Antibody Fv design against a Paenibacillus NIPSNAP domain-containing protein

The target is a NIPSNAP domain-containing protein from Paenibacillus.

Target sequence: MCKVFVEYTIDQENRLTYLYYMQKIIKQTGLELFEGTDQPGLFIEIWSDVNYTDYESMKIERLNPIKGSVWESFEDMILGGLSKLHIWHFSNPHTE

Starting Fv: VH: QVQLQQPGAELVMPGASVKLSCKASGYTFTDYSMHWVKQRPGEGLEWIGEIDPDNGLTNDNQKFKGKATLTVDKSSSTAYMQLSSLTSEDSAVYYCARERIFLGFFIYLDYWGQGTSVTVSS VL: DIQMTQSPSSLSASLGGKVTITCKASQDLNKRLAWYQHKPGKGPRLLIHYASHLQPGIPSRFSGSGSGRDYSFSISNLEPVDIATYYCLQFSPVGTFGAGTKLELK

In silico complex, binder last:
Amino acid sequence: MCKVFVEYTIDQENRLTYLYYMQKIIKQTGLELFEGTDQPGLFIEIWSDVNYTDYESMKIERLNPIKGSVWESFEDMILGGLSKLHIWHFSNPHTE
Amino acid sequence: QVQLQQPGAELVMPGASVKLSCKASGYTFTDYSMHWVKQRPGEGLEWIGEIDPDNGLTNDNQKFKGKATLTVDKSSSTAYMQLSSLTSEDSAVYYCARERIFLGFFIYLDYWGQGTSVTVSS
Amino acid sequence: DIQMTQSPSSLSASLGGKVTITCKASQDLNKRLAWYQHKPGKGPRLLIHYASHLQPGIPSRFSGSGSGRDYSFSISNLEPVDIATYYCLQFSPVGTFGAGTKLELK
Repeated sequence: MCKVFVEYTIDQENRLTYLYYMQKIIKQTGLELFEGTDQPGLFIEIWSDVNYTDYESMKIERLNPIKGSVWESFEDMILGGLSKLHIWHFSNPHTE
Repeated sequence: QVQLQQPGAELVMPGASVKLSCKASGYTFTDYSMHWVKQRPGEGLEWIGEIDPDNGLTNDNQKFKGKATLTVDKSSSTAYMQLSSLTSEDSAVYYCARERIFLGFFIYLDYWGQGTSVTVSS
Repeated sequence: DIQMTQSPSSLSASLGGKVTITCKASQDLNKRLAWYQHKPGKGPRLLIHYASHLQPGIPSRFSGSGSGRDYSFSISNLEPVDIATYYCLQFSPVGTFGAGTKLELK
């Protein structure tokens, strides 16, 4: 089992727009979205069953979205821009 | 089972309008965008545009601006495309197709209707 | 808008053989390409998404590969049911199909 975690902080003035946007993505993809209980505006996306090759493609897209990508606007919504978006791939510790 | 049902044929007069339907079943209609595609006899496939059924917003191929108007009826889970000012160039098969998104960024069309054949004759 | 150059426009091949169809994009797609089969009187059928991901229920004799601007689609062990026209498709956000490849069996 593999998971991808994506972490960033959303500028408070963009919070409602961001959540509306993410609601559509969640419905289509089934990703899970969480906000920090003690850290308002800190969000974590959890993507399940993403193999490492697909994770590499996802990382490229999230850090360098192309024109027309659903992620294109994230540069402006993330506090500090996309350089503050962090993405990791995790797998079961006993997969080998 | 996802199904997209389209009428088989429409015979229309030049200069008239026609409203094509695509009735969706087997999934939550408002969760997925609907696309429309044209194919003239002996020619390839051509993308017309898409509509988000949740908010009614469209993304259209500029070539079809003024020709095709996309709408939805949420209560009947039906997408519509109106073709206006019909000419012989509009004689074609028109498909609806459901959008999917892979990894949150890759758009593709997973289910298609069987198409409606529009014949424009005088 | 991205232009898609699909080659060849038609193919004739023997039962049991192998064919390869290509699509070249005017820009790097980063694998954002799907392949479709279209038979007369039916809606198109999705075969492969994201350049190489075979759809459930599609035989493994169908395959796709590629990166950047250059993408390939292959059918091995050709069967009579494979007679169709094949298309690539990408969105950017405007959707663009390749011109299609008509496959016939000898």

All structures and binding effects here are computed, not measured, and may be mistaken.

The first candidate is L:Asn30Arg in CDR-L1 (H: and L: mark the binder's heavy and light chains, target residues have no prefix, and each chain is numbered sequentially). The asparagine only grazes Ser57 and Ile60 on a target helix. Honestly, the mutant looks like a large predicted improvement on the starting Fv, and it becomes the reference, the design that later candidates build on and are compared with. The arginine forms a salt bridge with Glu61 and a hydrogen bond to the Asn64 backbone. Its reach and charge probably outweigh the contacts lost between H:Asp31 and Gln28 and between H:Phe105 and Ser57.

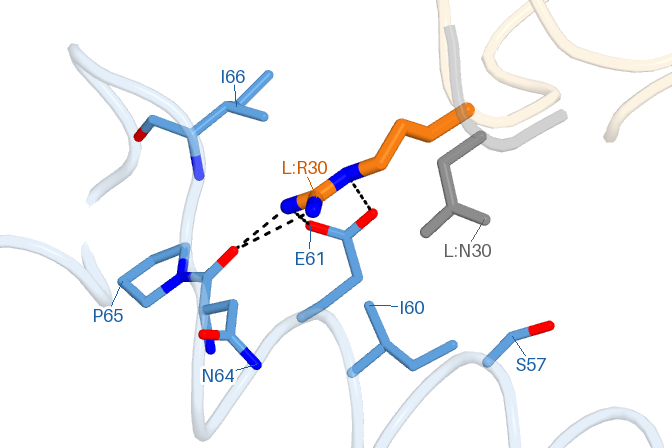
L:Asn30Arg, with the old side chain in gray, the new one in orange, and target residues including Ser57, Glu61 and Asn64 in blue. The close-ups each come from a single predicted structure, whose polar contacts are dashed; the description keeps to bonds found in a majority of the models.

L:Pro93Tyr + L:Val94His changes two CDR-L3 residues that have no stable target contact in the reference. Modelled in complex with the target, the variant is seemingly a weaker binder and is dropped. The tyrosine just brushes Lys67 and the histidine finds no partner. Losing the proline may loosen the loop for little return, but the contacts do not explain the result.

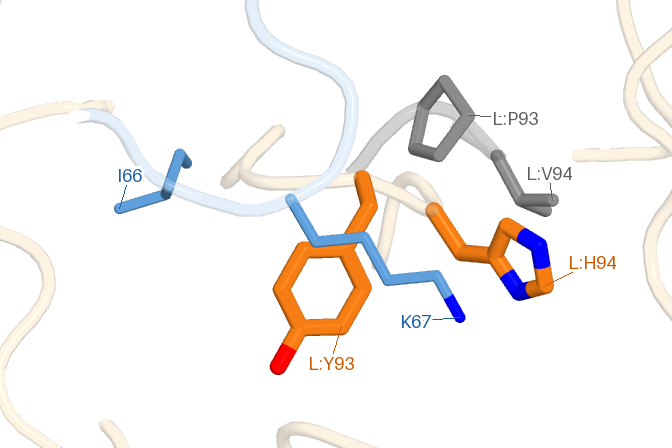
L:Pro93Tyr + L:Val94His, with target Ile66 and Lys67.

H:Leu103Asn replaces a CDR-H3 leucine that rests against the target's Val50 and Asp54. With it installed, the binder is predicted to be far inferior, and the reference stays. The complex cannot be modelled reliably, so the new contacts are unknown. A polar amide is probably a poor substitute for a nonpolar side chain beside Val50.

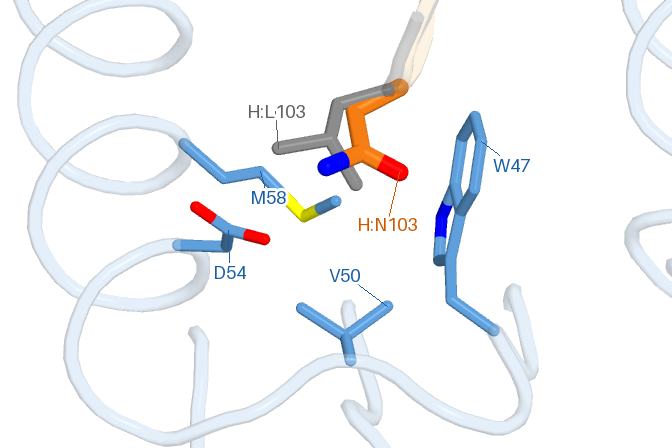
H:Leu103Asn, with target Trp47, Val50, Asp54 and Met58.

H:Phe105Leu removes a CDR-H3 ring that lies against Glu61. In the prediction, the mutant looks like a large step backward and is set aside. The leucine touches Ser57, Met58 and Glu61, and CDR-H1 gains contacts with Lys27 and Gln28, so the contacts alone do not account for the decline. A flat ring may fit this helix, or support the loop, better than a branched side chain.

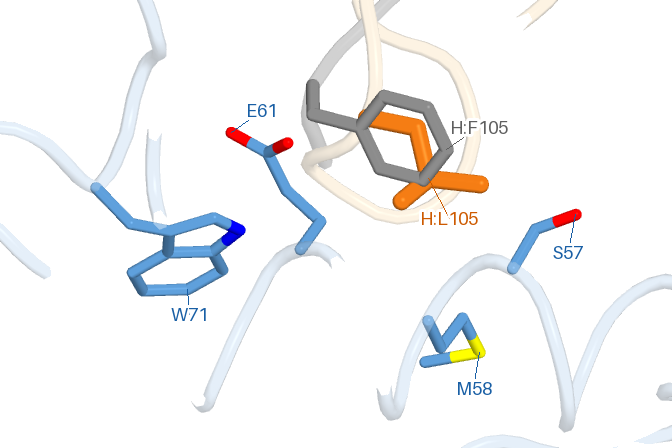
H:Phe105Leu, with target Ser57, Met58, Glu61 and Trp71.

H:Phe105Ile puts isoleucine in place of the same ring over Glu61. The modelled variant is seemingly a much weaker binder, so phenylalanine stays. No dependable binding arrangement emerges. Together with the leucine result, this suggests that hydrophobicity is not enough here.

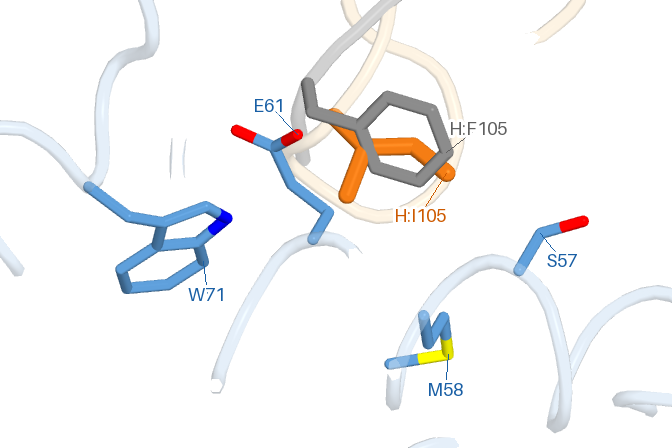
H:Phe105Ile, with target Ser57, Met58, Glu61 and Trp71.

H:Gly104Asp adds a side chain where the CDR-H3 glycine makes a backbone hydrogen bond with Trp71. With this mutation, the binder is expected to prove inferior, and the reference holds. The aspartate presses against Trp71 and Glu61, while H:Phe105 trades Glu61 for Ile25 and both H:Phe102 and L:Arg32 lose packing contacts. Repulsion between the new carboxylate and Glu61 is a likely cause.

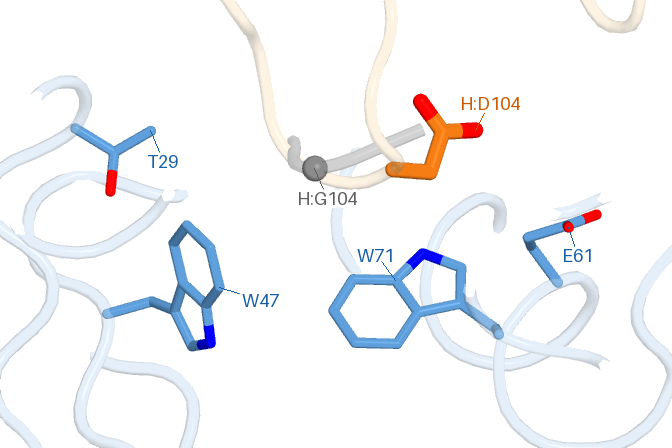
H:Gly104Asp, with target Thr29, Trp47, Glu61 and Trp71.

H:Asp54Gly + L:Tyr50Arg alters a CDR-H2 aspartate paired with Lys27 and a CDR-L2 tyrosine that leans on Ser57 and hydrogen-bonds to it. Honestly, the mutant looks like a predicted step backward, and neither mutation is kept. The glycine has no lasting contact. The arginine forms a salt bridge with the target's Asp54, which loses its hydrogen bond to L:His53. The new ion pair apparently does not repay what is given up, though the two effects cannot be separated.

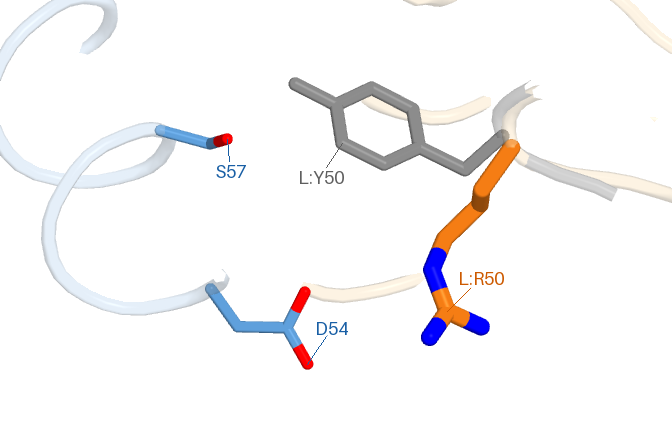
L:Tyr50Arg, with target Asp54 and Ser57.

H:Gly104Ser + L:His53Leu changes the glycine bonded to Trp71 and a CDR-L2 histidine that touches and hydrogen-bonds to the target's Asp54. Modelled with the target, this variant is seemingly a far weaker binder and is discarded. Its placement is too uncertain to read contacts from. Leucine cannot supply the histidine's hydrogen bond, and serine may crowd or reshape CDR-H3; either could be responsible.

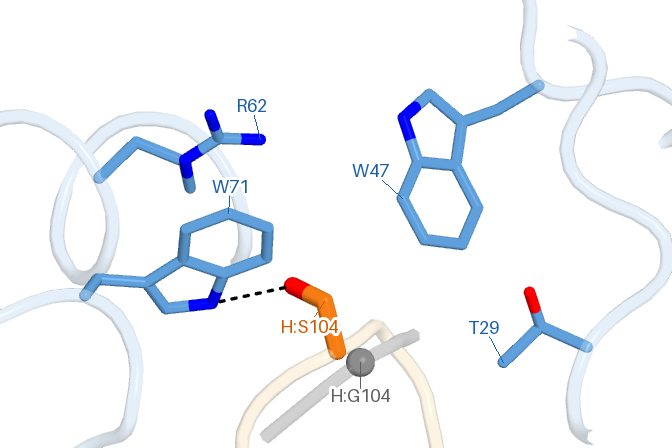
H:Gly104Ser, with target Thr29, Trp47, Arg62 and Trp71.

H:Arg100Lys exchanges a CDR-H3 arginine that makes no consistent target contact. With lysine installed, the binder is predicted to prove superior, and this candidate becomes the reference. The lysine donates a hydrogen bond to the Gln28 backbone, and H:Asp31 regains its backbone hydrogen bond with that residue. Since the charge is unchanged, the smaller amine presumably fits this helical site better than the broad guanidinium group.

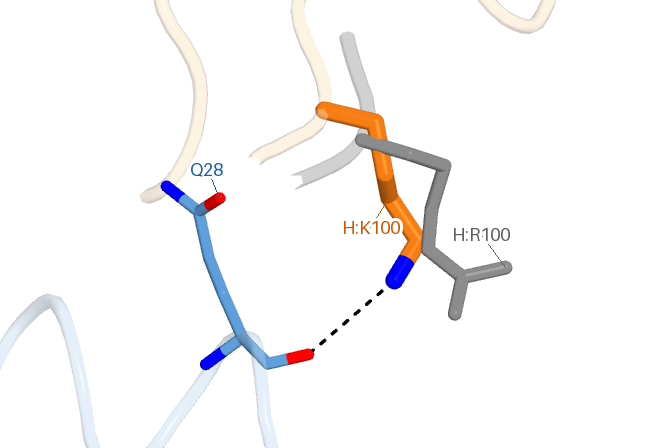
H:Arg100Lys, with target Gln28.

H:Gly104Leu + H:Phe105Arg replaces both the glycine bonded to Trp71 and the ring over Glu61. As computed, the mutant looks like a major step backward and is not kept. No trustworthy complex is obtained, so nothing shows the arginine pairing with Glu61. Added bulk at H:104 and loss of the ring could each contribute, in line with the single mutations at these positions.

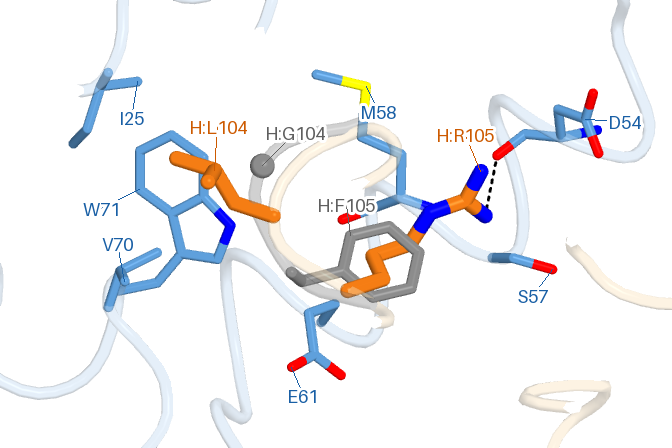
H:Gly104Leu + H:Phe105Arg, with target residues including Met58, Glu61 and Trp71.

L:Arg30Ile swaps out the arginine that engages Glu61 and the Asn64 backbone. The variant, modelled in the complex, is seemingly a much weaker binder, so arginine remains. Isoleucine merely skims Ile66. Short and nonpolar, it can make neither polar interaction, which probably explains the loss.

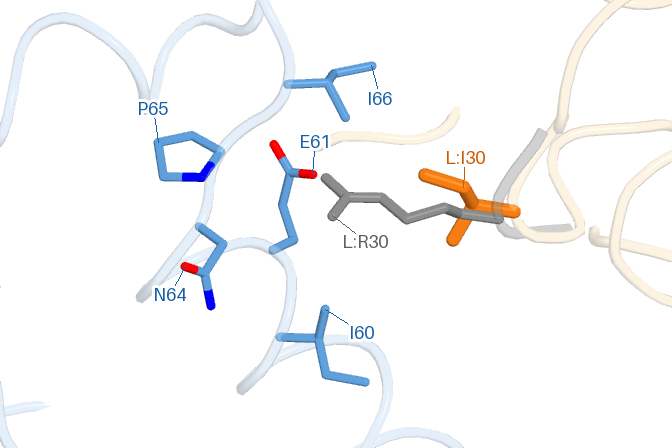
L:Arg30Ile, with target residues including Glu61, Asn64 and Ile66.

H:Asp54Val changes the CDR-H2 aspartate, which in the current reference lies against Lys24 and forms a salt bridge with it. With valine in place, the binder is expected to be inferior, and the reference is unchanged. Valine holds no stable contact. As the earlier glycine pairing also suggests, a negative charge seems useful near Lys24 and Lys27.

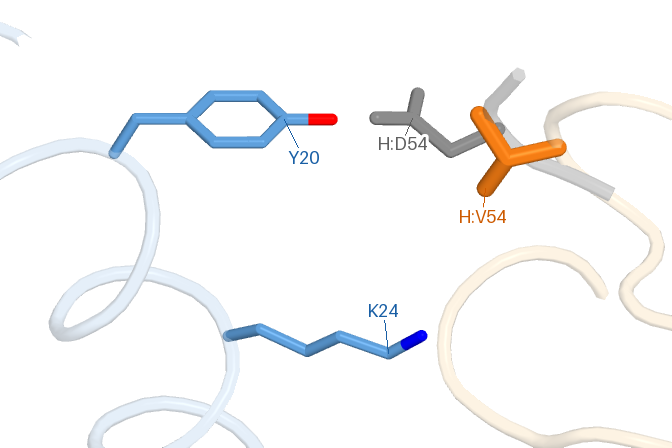
H:Asp54Val, with target Tyr20 and Lys24.

H:Phe105Tyr + L:Arg32Leu adds a hydroxyl to the ring over Glu61 and replaces a CDR-L1 arginine that pairs with Glu61 and rests on Ile66. Honestly, the mutant looks like a large predicted step backward, and it is dropped. The tyrosine contacts Glu61 and Trp71, while the leucine keeps only Ile66. H:Leu103 also leaves the target's Asp54, and L:Tyr50 loses its hydrogen bond to Ser57. The missing salt bridge is a plausible cause, but the hydroxyl may share the blame.

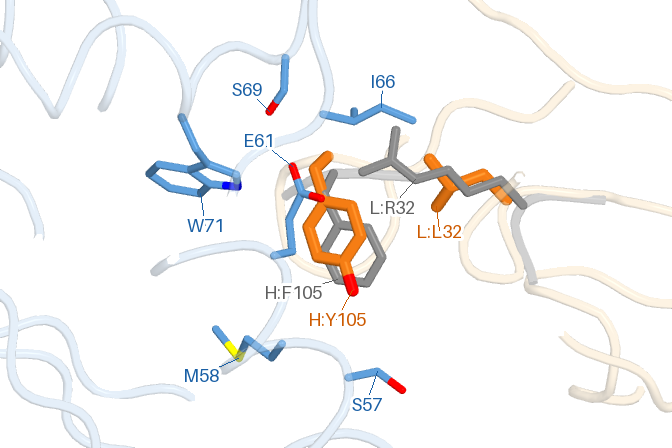
H:Phe105Tyr + L:Arg32Leu, with target residues including Glu61, Ile66 and Trp71.

L:Arg32Tyr changes only that arginine, the partner of Glu61 and Ile66. Modelled against the target, the variant is seemingly a weaker binder and is not retained. The tyrosine touches both residues and hydrogen-bonds to Glu61. A neutral hydrogen bond appears to be worth less here than a complementary charge.

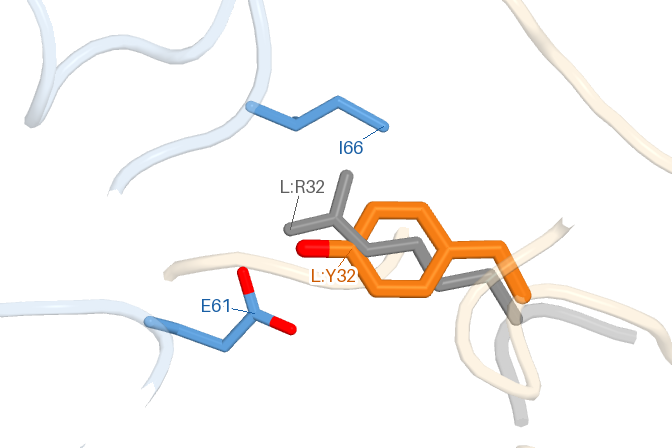
L:Arg32Tyr, with target Glu61 and Ile66.

L:Ser92Thr adds a methyl group to a CDR-L3 serine with no regular target contact. With it installed, the binder is predicted to be about equivalent, so the reference stands. Threonine does not engage the target either, which is probably why little changes.

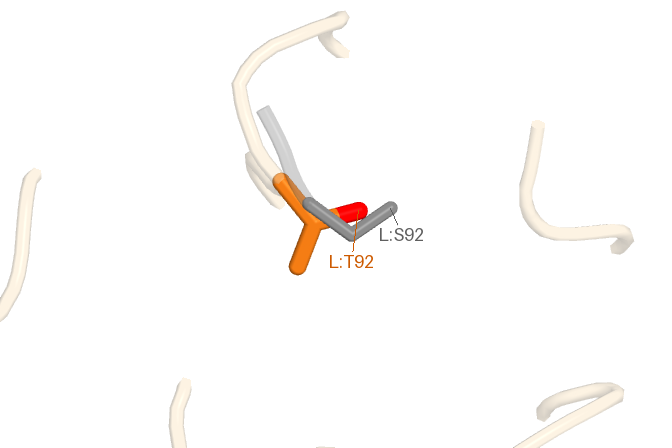
L:Ser92Thr, with no target residue near enough to draw.

H:Thr30Asp + L:Arg30Asn replaces a CDR-H1 threonine that grazes Lys24 and reverts the arginine bonded to Glu61 and Asn64. In the prediction, the mutant looks like a big step backward and is set aside. The aspartate finds no stable partner, and the asparagine again only brushes Ser57 and Ile60. Given the first candidate's result, the reversion probably explains most of the loss; the aspartate's own effect is unknown.

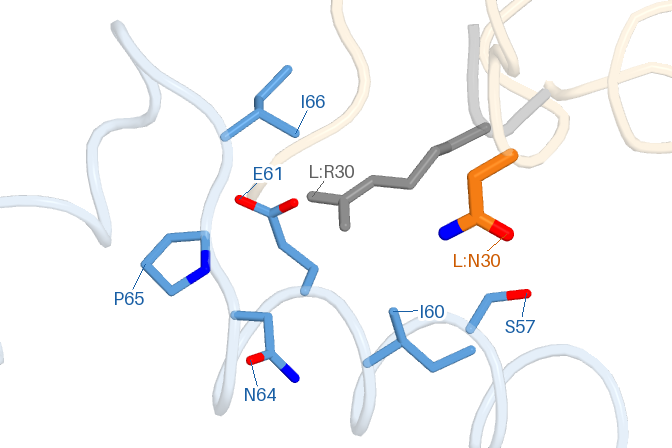
L:Arg30Asn, with target residues including Ser57, Ile60, Glu61 and Asn64.

H:Ile101Leu + H:Phe102Trp changes adjacent CDR-H3 residues. The isoleucine sits against Gln28 and shares a backbone hydrogen bond with it, and the phenylalanine lies on the target's Asp54. Modelled in complex, the variant is seemingly a stronger binder, and it becomes the reference. The leucine lacks that hydrogen bond but touches both Gln28 and Thr29, and the tryptophan stays on Asp54 as H:Leu103 loses contact with it. Different branching and a larger ring may cover these helical surfaces better, though neither mutation can be credited alone.

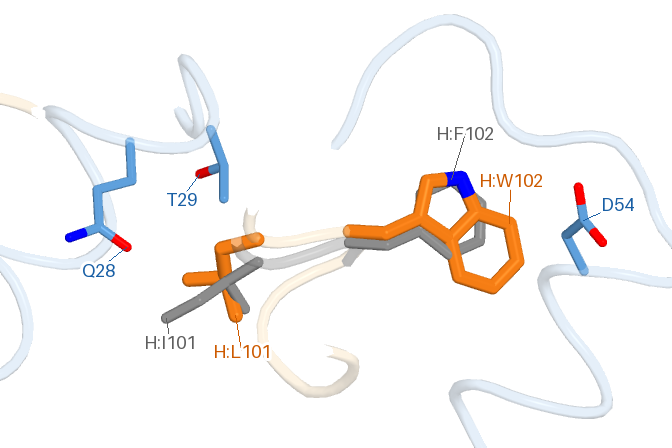
H:Ile101Leu + H:Phe102Trp, with target Gln28, Thr29 and Asp54.

H:Leu57Lys puts a charge at a CDR-H2 position with no persistent target contact. With lysine there, the binder is expected to prove roughly equivalent, and the reference is kept. The lysine also stays clear of the target, so the position likely lies outside the interface.

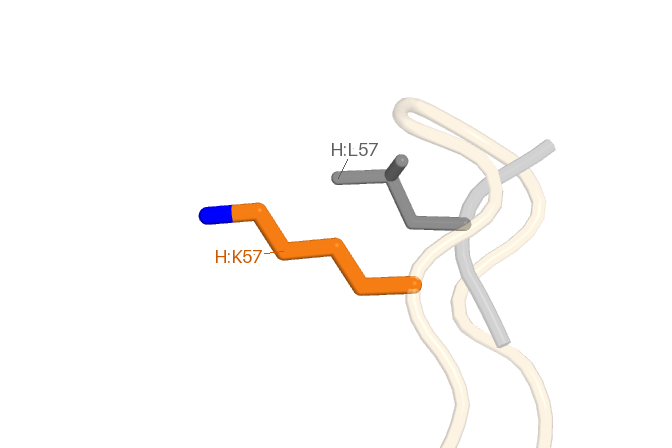
H:Leu57Lys, with no target residue near enough to draw.

The best design overall is L:Asn30Arg + H:Arg100Lys + H:Ile101Leu + H:Phe102Trp. It is predicted to bind far better than the starting Fv, and its interface is modelled with confidence.

Final Fv: VH: QVQLQQPGAELVMPGASVKLSCKASGYTFTDYSMHWVKQRPGEGLEWIGEIDPDNGLTNDNQKFKGKATLTVDKSSSTAYMQLSSLTSEDSAVYYCAREKLWLGFFIYLDYWGQGTSVTVSS VL: DIQMTQSPSSLSASLGGKVTITCKASQDLRKRLAWYQHKPGKGPRLLIHYASHLQPGIPSRFSGSGSGRDYSFSISNLEPVDIATYYCLQFSPVGTFGAGTKLELK

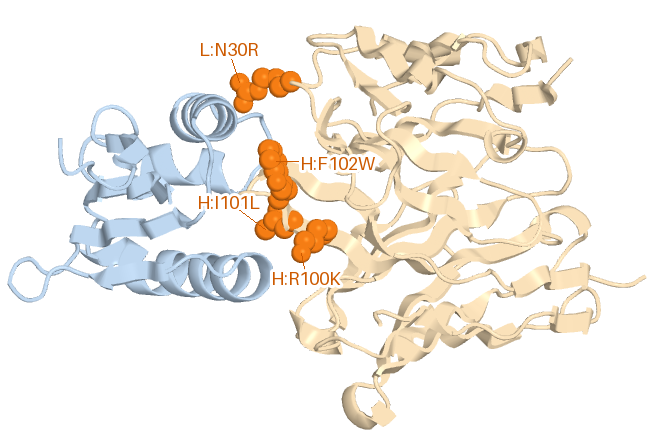
The whole final complex, with the target in pale blue, the binder in pale orange, and side chains that differ from the start as orange spheres.

Against this target, the predictions favor a hydrophobic CDR-H3 flanked by complementary charges. On one side, arginines at L:30 and L:32 both pair with Glu61, while L:Tyr50 meets Ser57 and L:His53 hydrogen-bonds to the target's Asp54. On the other, acidic residues at H:31, H:52 and H:54 face Lys24 and Lys27, although only H:54 is tested by mutation. Within CDR-H3, the predictions favor lysine at H:100 near Gln28, leucine and tryptophan together at H:101 and H:102, nonpolar leucine at H:103 against Val50, glycine at H:104 beside Trp71, and phenylalanine at H:105 over Met58 and Glu61.

The predictions argue against neutralizing either CDR-L1 arginine or H:Asp54, placing an acid near Glu61, making H:103 polar, giving H:104 a side chain, or trading the H:105 ring for an aliphatic group. The mutations tried at L:92 to L:94 and at H:57, which make little or no target contact, bring no predicted gain.